The target is a bacterial tRNA-specific adenosine deaminase.

Target sequence: MAEALEEARQAAEVGEIPVGAVLVRAGQIIARAHNARELDKDPTAHAELIVMREAAVLLGDWRLNECTLYVTLEPCFMCAGGIVNARVGTLVYGASDPKAGAVGSLGNVVADPRLNHRPDVIGGVGEAASADLLRTFFRARRKGGELGPRGRPDAAAGATEGRPGPA

Starting nanobody (VHH) binder, numbered sequentially along the chain: QVQLQESGGGLVQAGGSLRLSCAASGSIVSVSPITWYRQAPGKQREWVATMFKSGELLYASSVEGRFTLSRDNAKNTVYLQMNSLKPEDTAVYYCNLNRRGEQYWGQGTQVTVSS

In silico complex, binder last:
């Protein structure tokens, strides 16, 4: 989780929402990424999807069933679907996302028994550090924008606005 | 159907030690991650430590160096050895197993650390 948090910090430094991810196989980090929606001009450039694509290229296989995905924020519906499609073996996430999360908050895509794959799931890992990064990032943007910078945040950012996360 | 039972909680003075046990009703401890959470009065449940099925261990920074996970596969039990206890460790401790989207929780065991 510490490496995923470092990716989240790097995202904040370049103006991205501070969400980071790493994918681990056999005890080794084989991919790491952070959110890149603004940098890449890509509405789907979430840390989870980036790291899963990079791992698939590295392994030469779309199946990630022996991998553990660490992500600093509860995956949204898009990324949760990607986790299922990639057959990720284990999902570890930090902070819950009550506004957009699909791993227990708004729904639970990765536990749906109608799907043909369900990872093992561990939540709350390093949650305080993940929530602090998000809170600090959005507090700083409120000072810069005063009335709501750049309009309504994307679903991935919903955990921090108007709802302080407990530690 | 898996059932989890925590035991080993109690009252202890600061600086003391306790060992919690999480016993499962099936041979599932070696094939699924086992996680300890705790919930103090008036606070939300917080993650404490996880043992992955590979045997890899992960601890919250607040307990690292003081708490140690181990398991006994023959008894299908995971242990949490808690040393150098502080009053801040006072909580109900829960073990959790999440396998293929199904969550199993124990009833919880109370740990109270007096100053």
């Amino acid at each position: 989780m510490a490496e995923a948090l470092e990716e989240a910090r790097q995202a904040a430094e370049v103006g991205e929402i501070p969400v980071g991810a790493v994918l681990v196989r056999a005890g080794q980090i084989i991919a790491r990424a952070h959110n890149a929606r603004e940098l890449d001009k890509d509405p789907t450039a979430h840390a989870e999807l980036i790291v899963m694509r990079e791992a698939a290229v590295l392994l030469g296989d779309w199946r990630l069933n022996e991998c553990t995905l660490y992500v600093t924020l509860e995956p949204c519906f898009m990324c949760a679907g990607g986790i299922v499609n990639a057959r990720v073996g284990t999902l570890v996430y930090g902070a819950s996302d009550p506004k957009a999360g699909a791993v227990g908050s708004l729904g639970n895509v990765v536990a749906d028994p109608r799907l043909n794959h369900r990872p093992d799931v561990i939540g709350g890992v390093g949650e305080a550090a993940s929530a602090d990064l998000l809170r600090t990032f959005f507090r700083a943007r409120r000072k810069g924008g005063e009335l709501g910078p750049r309009g309504r945040p994307d679903a991935a950012a919903g955990a921090t606005e108007g709802r302080p996360g407990p530690a | 159907q898996v059932q989890l039972q925590e035991s080993g909680g109690g009252l202890v003075q600061a600086g003391g030690s306790l060992r919690l046990s999480c016993a499962a009703s099936g041979s599932i401890v070696s094939v699924s991650p086992i996680t300890w959470y705790r919930q103090a009065p008036g606070k939300q449940r917080e993650w404490v430590a996880t043992m992955f099925k590979s045997g890899e261990l992960l601890y919250a920074s607040s307990v690292e160096g003081r708490f140690t996970l181990s398991r006994d596969n023959a008894k299908n039990t995971v242990y949490l050895q808690m040393n150098s206890l502080k009053p801040e460790d006072t909580a109900v401790y829960y073990c959790n197993l999440n396998r293929r989207g199904e969550q199993y929780w124990g009833q919880g065991t109370q740990v109270t650390v007096s100053s």

All structures and binding outcomes described here are computational predictions, and none comes from an assay.

The first mutant is F52I/N98P. In the starting binder, F52 of CDR2 rests against target V92 and I122, while N98 of CDR3 contacts target V121 and hydrogen-bonds to its backbone. Relative to the starting sequence, the pair strengthens the predicted association, and this mutant becomes the parent sequence for further swaps. I52 only grazes the target, whereas P98 lies against target D120 and V121. Binder Q103 now bonds to the V121 backbone, and binder R100 loses its backbone bond to D120. Proline may usefully restrain CDR3, although the effects of the two swaps cannot be separated.

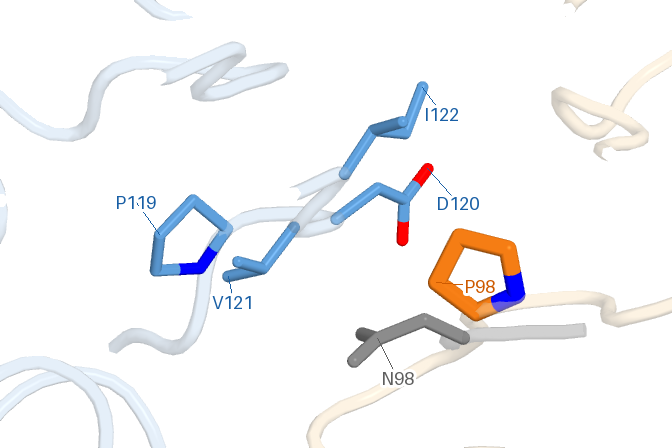
N98P beside target D120, V121 and I122, with the old side chain in gray, the new one in orange and target residues in blue. Only one of the repeated predictions is pictured each time, with dashes for its possible hydrogen bonds; a bond that most other predictions lack is treated as absent in the text.

P98E/R99W/G101Y alters three CDR3 residues: the proline, R99, which brushes target D120, and G101, which brushes target A111 and R118. Computationally, this mutant binds far less favorably than the parent sequence and is dropped. It has no reliable bound structure, so no new contacts can be assigned. A glutamate near the acidic target D120 could be repelled, and two added aromatic rings could crowd the loop.

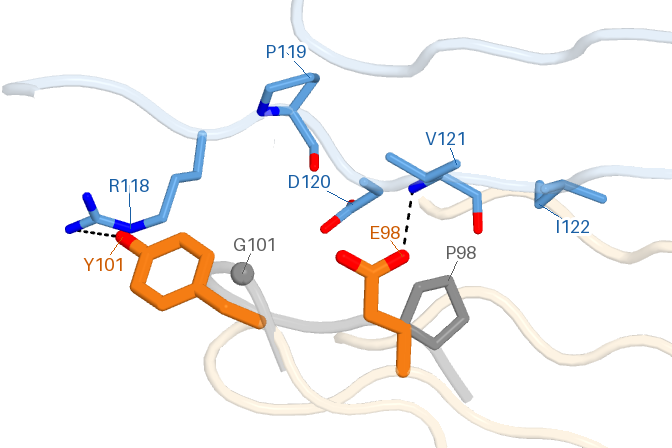
P98E and G101Y along target residues R118 to I122.

P33N replaces a CDR1 proline that sits against target D120 and I122. This mutant is predicted to bind much more tightly than the parent sequence and takes its place. N33 keeps the I122 contact and adds hydrogen bonds to target T90 and D120, while binder T50 loses its contact with I122. The likely advantage is that an amide can pair with polar groups for which the proline ring offers no partner.

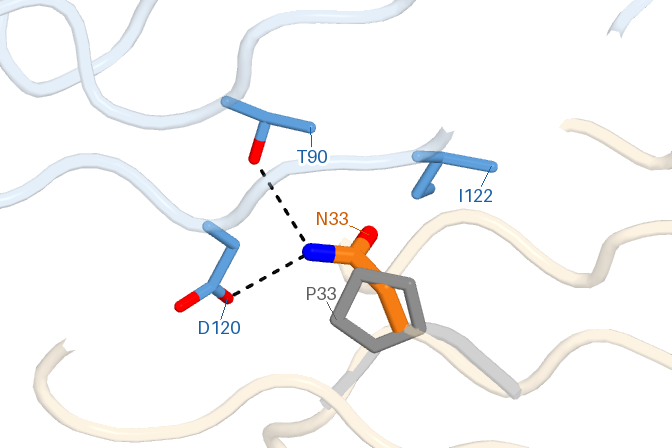
P33N beside target T90, D120 and I122.

K53S/P98F/Q103Y changes CDR2 residue K53, which forms a salt bridge with target D120, along with P98, which also touches D120, and CDR3 residue Q103, which bonds to the target V121 backbone. Relative to the parent sequence, the swaps greatly weaken the modelled association and are not kept. The binder cannot be placed with confidence. Losing the charge pair and adding bulk to CDR3 are both plausible causes.

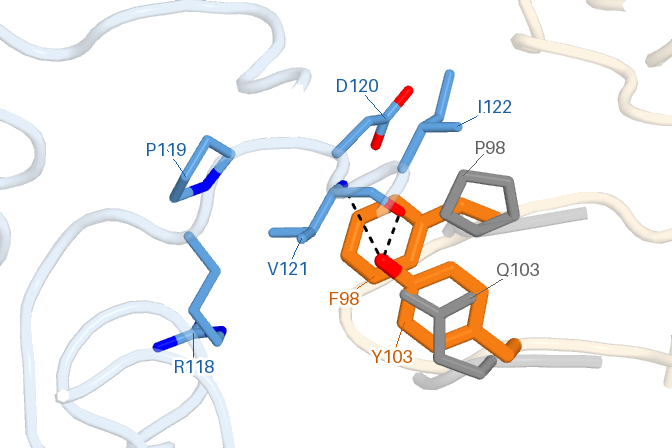
P98F and Q103Y along target residues R118 to I122.

N33P/P98S removes the asparagine bonded to target T90 and D120, as well as the proline resting on D120. In the computation, the mutant binds far less favorably than the parent sequence, which is retained. P33 contacts target D120 and I122 without hydrogen bonds, and S98 touches target D120 and V121 and bonds to the latter's backbone. Binder T50 and R100 regain their original contacts. The interface thus resembles the starting one, suggesting that these restored contacts do not make up for N33 and P98 together.

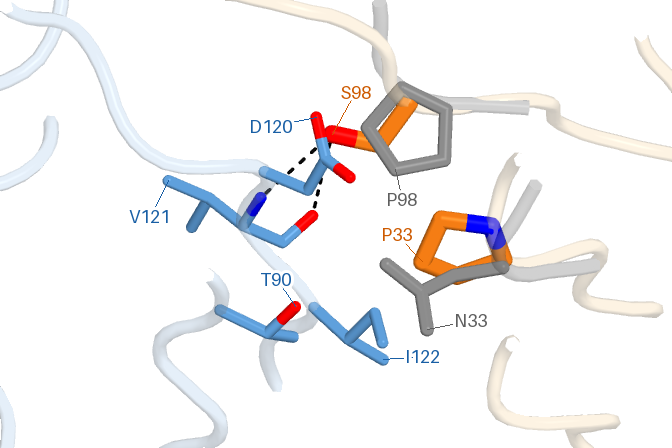
N33P and P98S with target T90, D120, V121 and I122.

K53H exchanges only the lysine paired with target D120. This mutant is expected to bind less tightly than the parent sequence and is set aside. H53 makes marginal contact with target T68 and T90, and binder T50 returns to target I122. Histidine is shorter than lysine and mostly uncharged, so the missing salt bridge probably explains the decline.

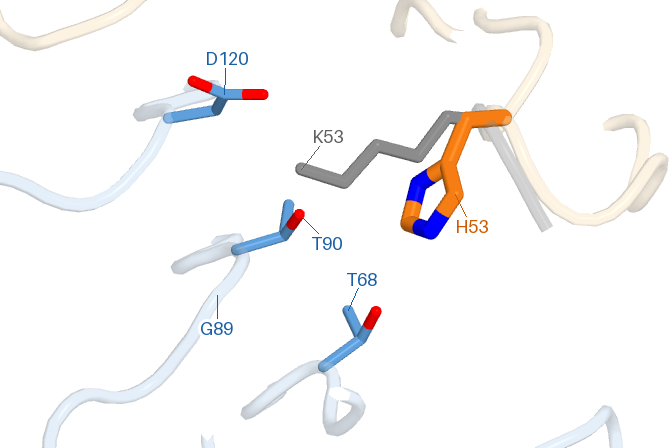
K53H near target T68, T90 and D120.

E56Y/P98T/G101R affects CDR2 residue E56, which hydrogen-bonds to the target G27 backbone, together with P98 on target D120 and G101 at the edge of target A111 and R118. Compared with the parent sequence, the predicted association is much weaker, and the swaps are discarded. No dependable complex emerges. Possible reasons include a looser CDR3, loss of the G27 bond and repulsion between the new arginine and target R118.

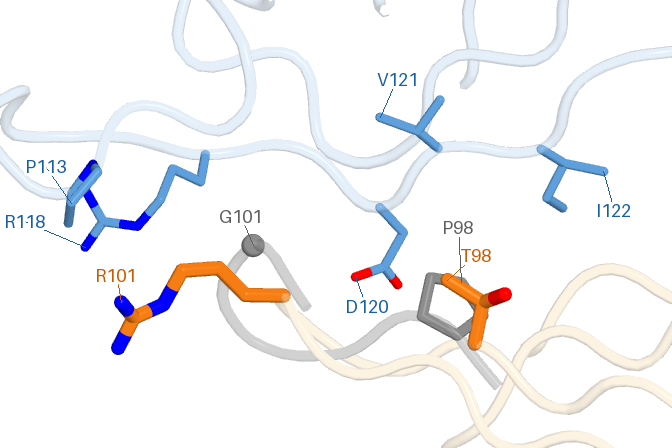
G101R and P98T near target P113, R118, D120 and V121.

I52F/P98K/R99Q restores phenylalanine where I52 lightly touches target T68, Y70, V92 and I122, and replaces two CDR3 residues next to target D120. Computed binding is far less favorable than for the parent sequence, which stands. The binding geometry is uncertain. Because the starting binder accommodates F52, suspicion falls more on the CDR3 swaps, though neither is tested alone.

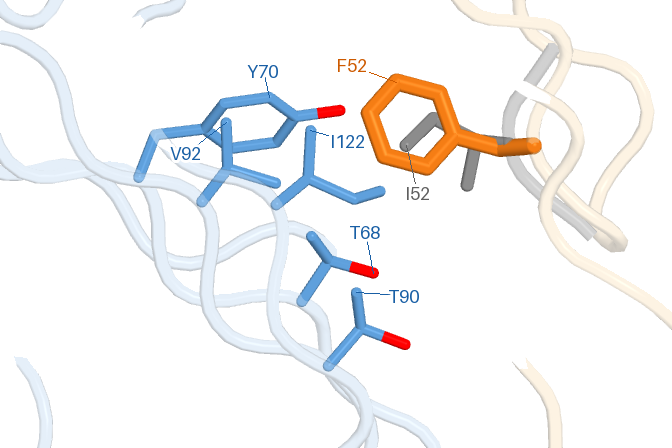
I52F among target T68, Y70, V92 and I122.

N33V/L58M/Q103N changes the binder's hydrogen-bonding partners for target T90 and D120 (N33) and for the target V121 backbone (Q103), plus CDR2 residue L58, which leans on target Y70. The mutant is predicted to bind much less tightly than the parent sequence and is not carried forward. Its contacts cannot be read reliably. Valine has no hydrogen-bonding side chain and asparagine has less reach than glutamine, so two polar attachments may fail at once.

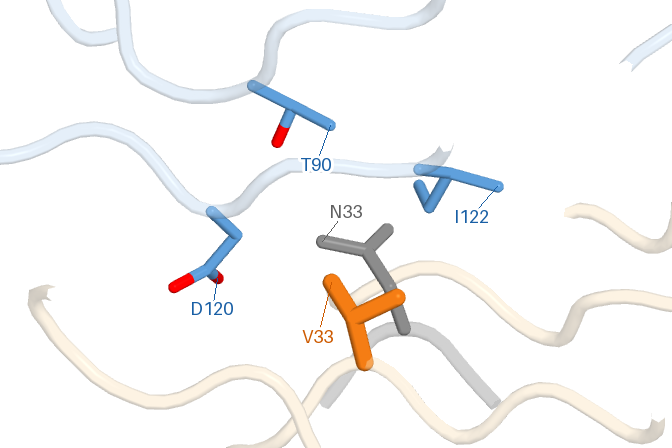
N33V beside target T90, D120 and I122.

K53I puts a branched hydrocarbon in place of the lysine that bridges to target D120. Relative to the parent sequence, it weakens the computed association and is rejected. I53 finds no lasting contact, although binder T50 again meets target I122. As with histidine, the loss of the charge pair appears to go uncompensated.

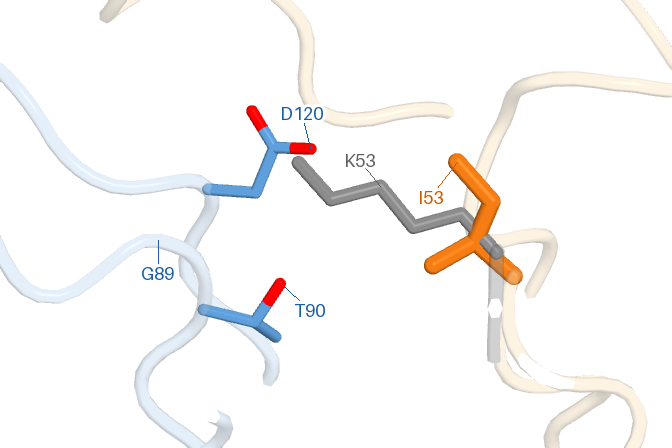
K53I near target G89, T90 and D120.

E56S/P98I shortens the side chain bonded to the target G27 backbone and replaces the proline against target D120. Computationally, the mutant binds far less favorably, leaving the parent sequence unchanged. No trustworthy placement is found. Isoleucine is nonpolar but lacks proline's backbone constraint, which may matter here, as may the shorter reach of S56.

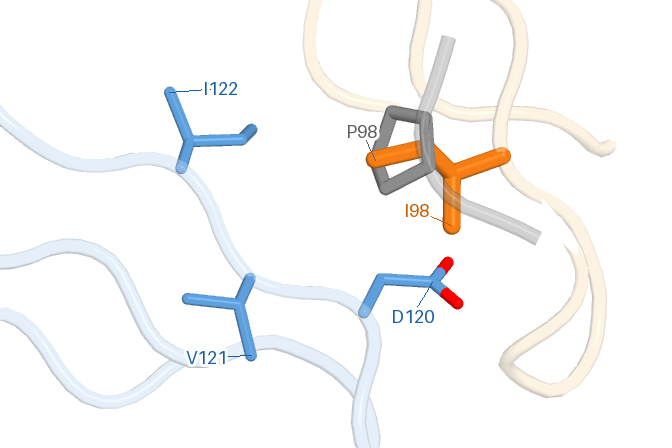
P98I beside target D120, V121 and I122.

P98N/Q103N returns the original asparagine to the position touching target D120 and trims one methylene from the residue bonded to the target V121 backbone. This mutant is modelled as binding much less tightly than the parent sequence and is dropped. Its bound arrangement is unresolved. N98 can bond to V121 in the starting binder, so the difficulty may lie in giving up the proline and the reach of Q103 together.

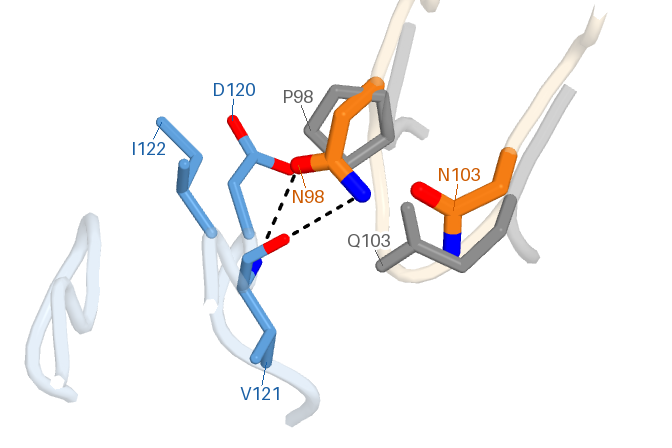
P98N and Q103N beside target D120, V121 and I122.

K53H/S54Y/R100E replaces the lysine paired with target D120, a CDR2 serine with no persistent contact, and a CDR3 arginine that skims target R118 and D120. Relative to the parent sequence, the swaps strengthen the predicted association, and all three are carried forward. Y54 settles against target V24, G27 and T68 and hydrogen-bonds to target Y70, while H53 and E100 make only glancing contacts. Binder T50 regains target I122, and binder N33 loses both hydrogen bonds. Since K53H alone is unfavorable, the new tyrosine contacts are the likeliest source of the gain, but a contribution from R100E cannot be excluded.

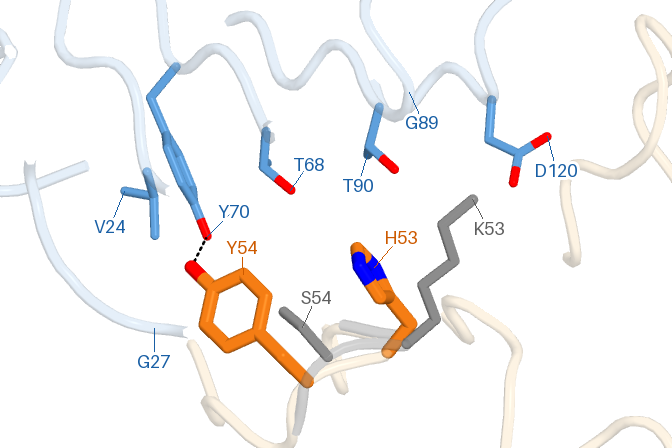
S54Y and K53H with target V24, G27, T68, Y70, T90 and D120.

N33P/Y54D replaces the asparagine, which now simply rests on target I122, and the tyrosine spanning target V24, G27, T68 and Y70. The computed binding is far less favorable than that of the new parent sequence, and neither swap is kept. P33 lies against target D120 and I122, while D54 scarcely reaches G27. A small charged residue probably cannot cover the surface that the ring occupies, and the proline may add to the cost.

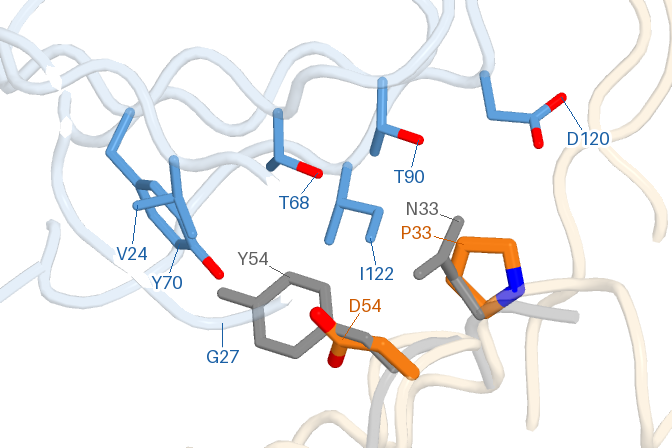
Y54D and N33P with target V24, G27, T68, Y70, D120 and I122.

V31I enlarges a CDR1 residue that has no stable contact with the target. The mutant is predicted to bind less tightly than the parent sequence, so valine stays. I31 likewise makes no lasting contact, while binder N33 gains a hydrogen bond to target D120 and binder T35 closes onto target I122. These contacts do not explain the outcome.

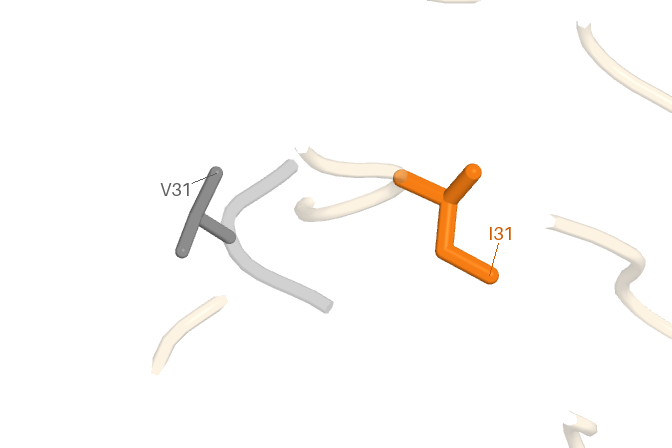
V31I, with the old binder laid onto the new pose and no target residue close enough to be drawn.

T35S/Y54W alters a CDR1 threonine that grazes target I122 and the tyrosine that covers target V24, G27 and T68 and bonds to Y70. Relative to the parent sequence, the pair greatly weakens the modelled association and is discarded. W54 contacts V24, G27 and Y70 but loses the hydrogen bond and the T68 contact, and S35 still only grazes I122. Binder N33 gains a bond to target T90, while framework W47 loses target G126. The site may need the shape and hydroxyl of tyrosine more than aromatic bulk, though T35S could share responsibility.

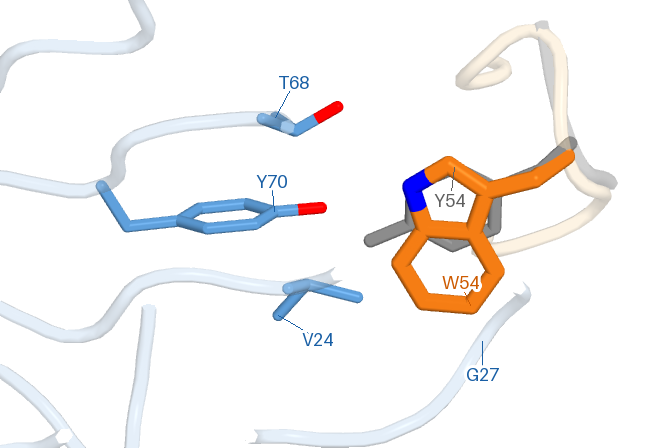
Y54W among target V24, G27, T68 and Y70.

T35I/I52P/R99D changes one lightly engaged residue in each CDR: T35 near target I122, I52 near target Y70, V92 and I122, and R99 near target D120. Computationally, the mutant binds far less favorably than the parent sequence, which is retained. No convincing complex is obtained. Proline could distort the CDR2 backbone leading to Y54, aspartate could repel target D120, and isoleucine could crowd target I122.

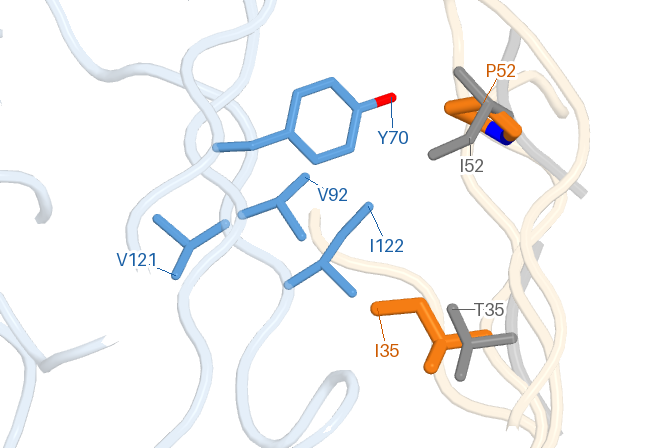
T35I and I52P near target Y70, V92, V121 and I122.

The best design overall carries P33N/F52I/K53H/S54Y/N98P/R100E. It is predicted to bind far better than the starting binder, and its interface is modelled with confidence.

Final sequence: QVQLQESGGGLVQAGGSLRLSCAASGSIVSVSNITWYRQAPGKQREWVATMIHYGELLYASSVEGRFTLSRDNAKNTVYLQMNSLKPEDTAVYYCNLPREGEQYWGQGTQVTVSS

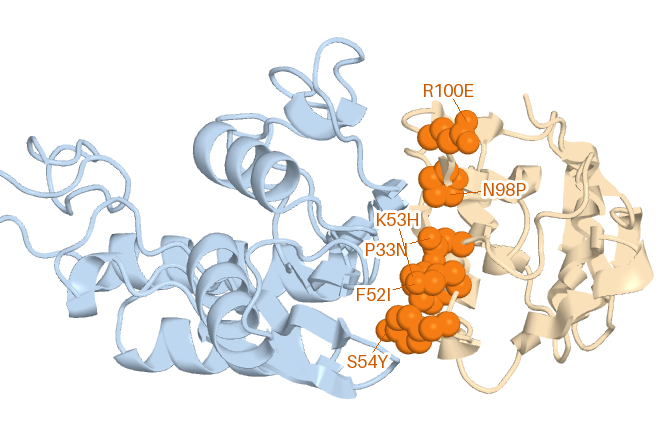
The whole final complex, with the target in pale blue, the binder in pale orange and side chains that differ from the start as orange spheres.

The predictions favor a binder that follows the target strand from D120 to G123 and also covers the patch formed by target V24, G27, T68 and Y70. Along the strand, binder P98 lies on D120 and V121, binder N33 and T50 contact I122, and binder Q103 and framework Y37 hydrogen-bond to the backbones of V121 and G123, respectively. Framework W47 covers the following target loop, G124 to G126. At the patch, binder Y54 supplies an aromatic ring, and both it and binder E56 hydrogen-bond to Y70.

On the binder, the favored side chains are proline at 98, tyrosine at 54, a long amide at 103 and a small amide at 33. Only the last is supported by a single swap, and its hydrogen bonds are absent from the final model. Lysine at 53 is preferred to histidine or isoleucine when nothing else changes, but its salt bridge can be given up alongside S54Y/R100E. The predictions argue against proline at 33 and isoleucine at 31. With the caution due to combined swaps, they also argue against replacing P98 or Q103, placing aspartate or tryptophan at 54, and introducing proline at 52.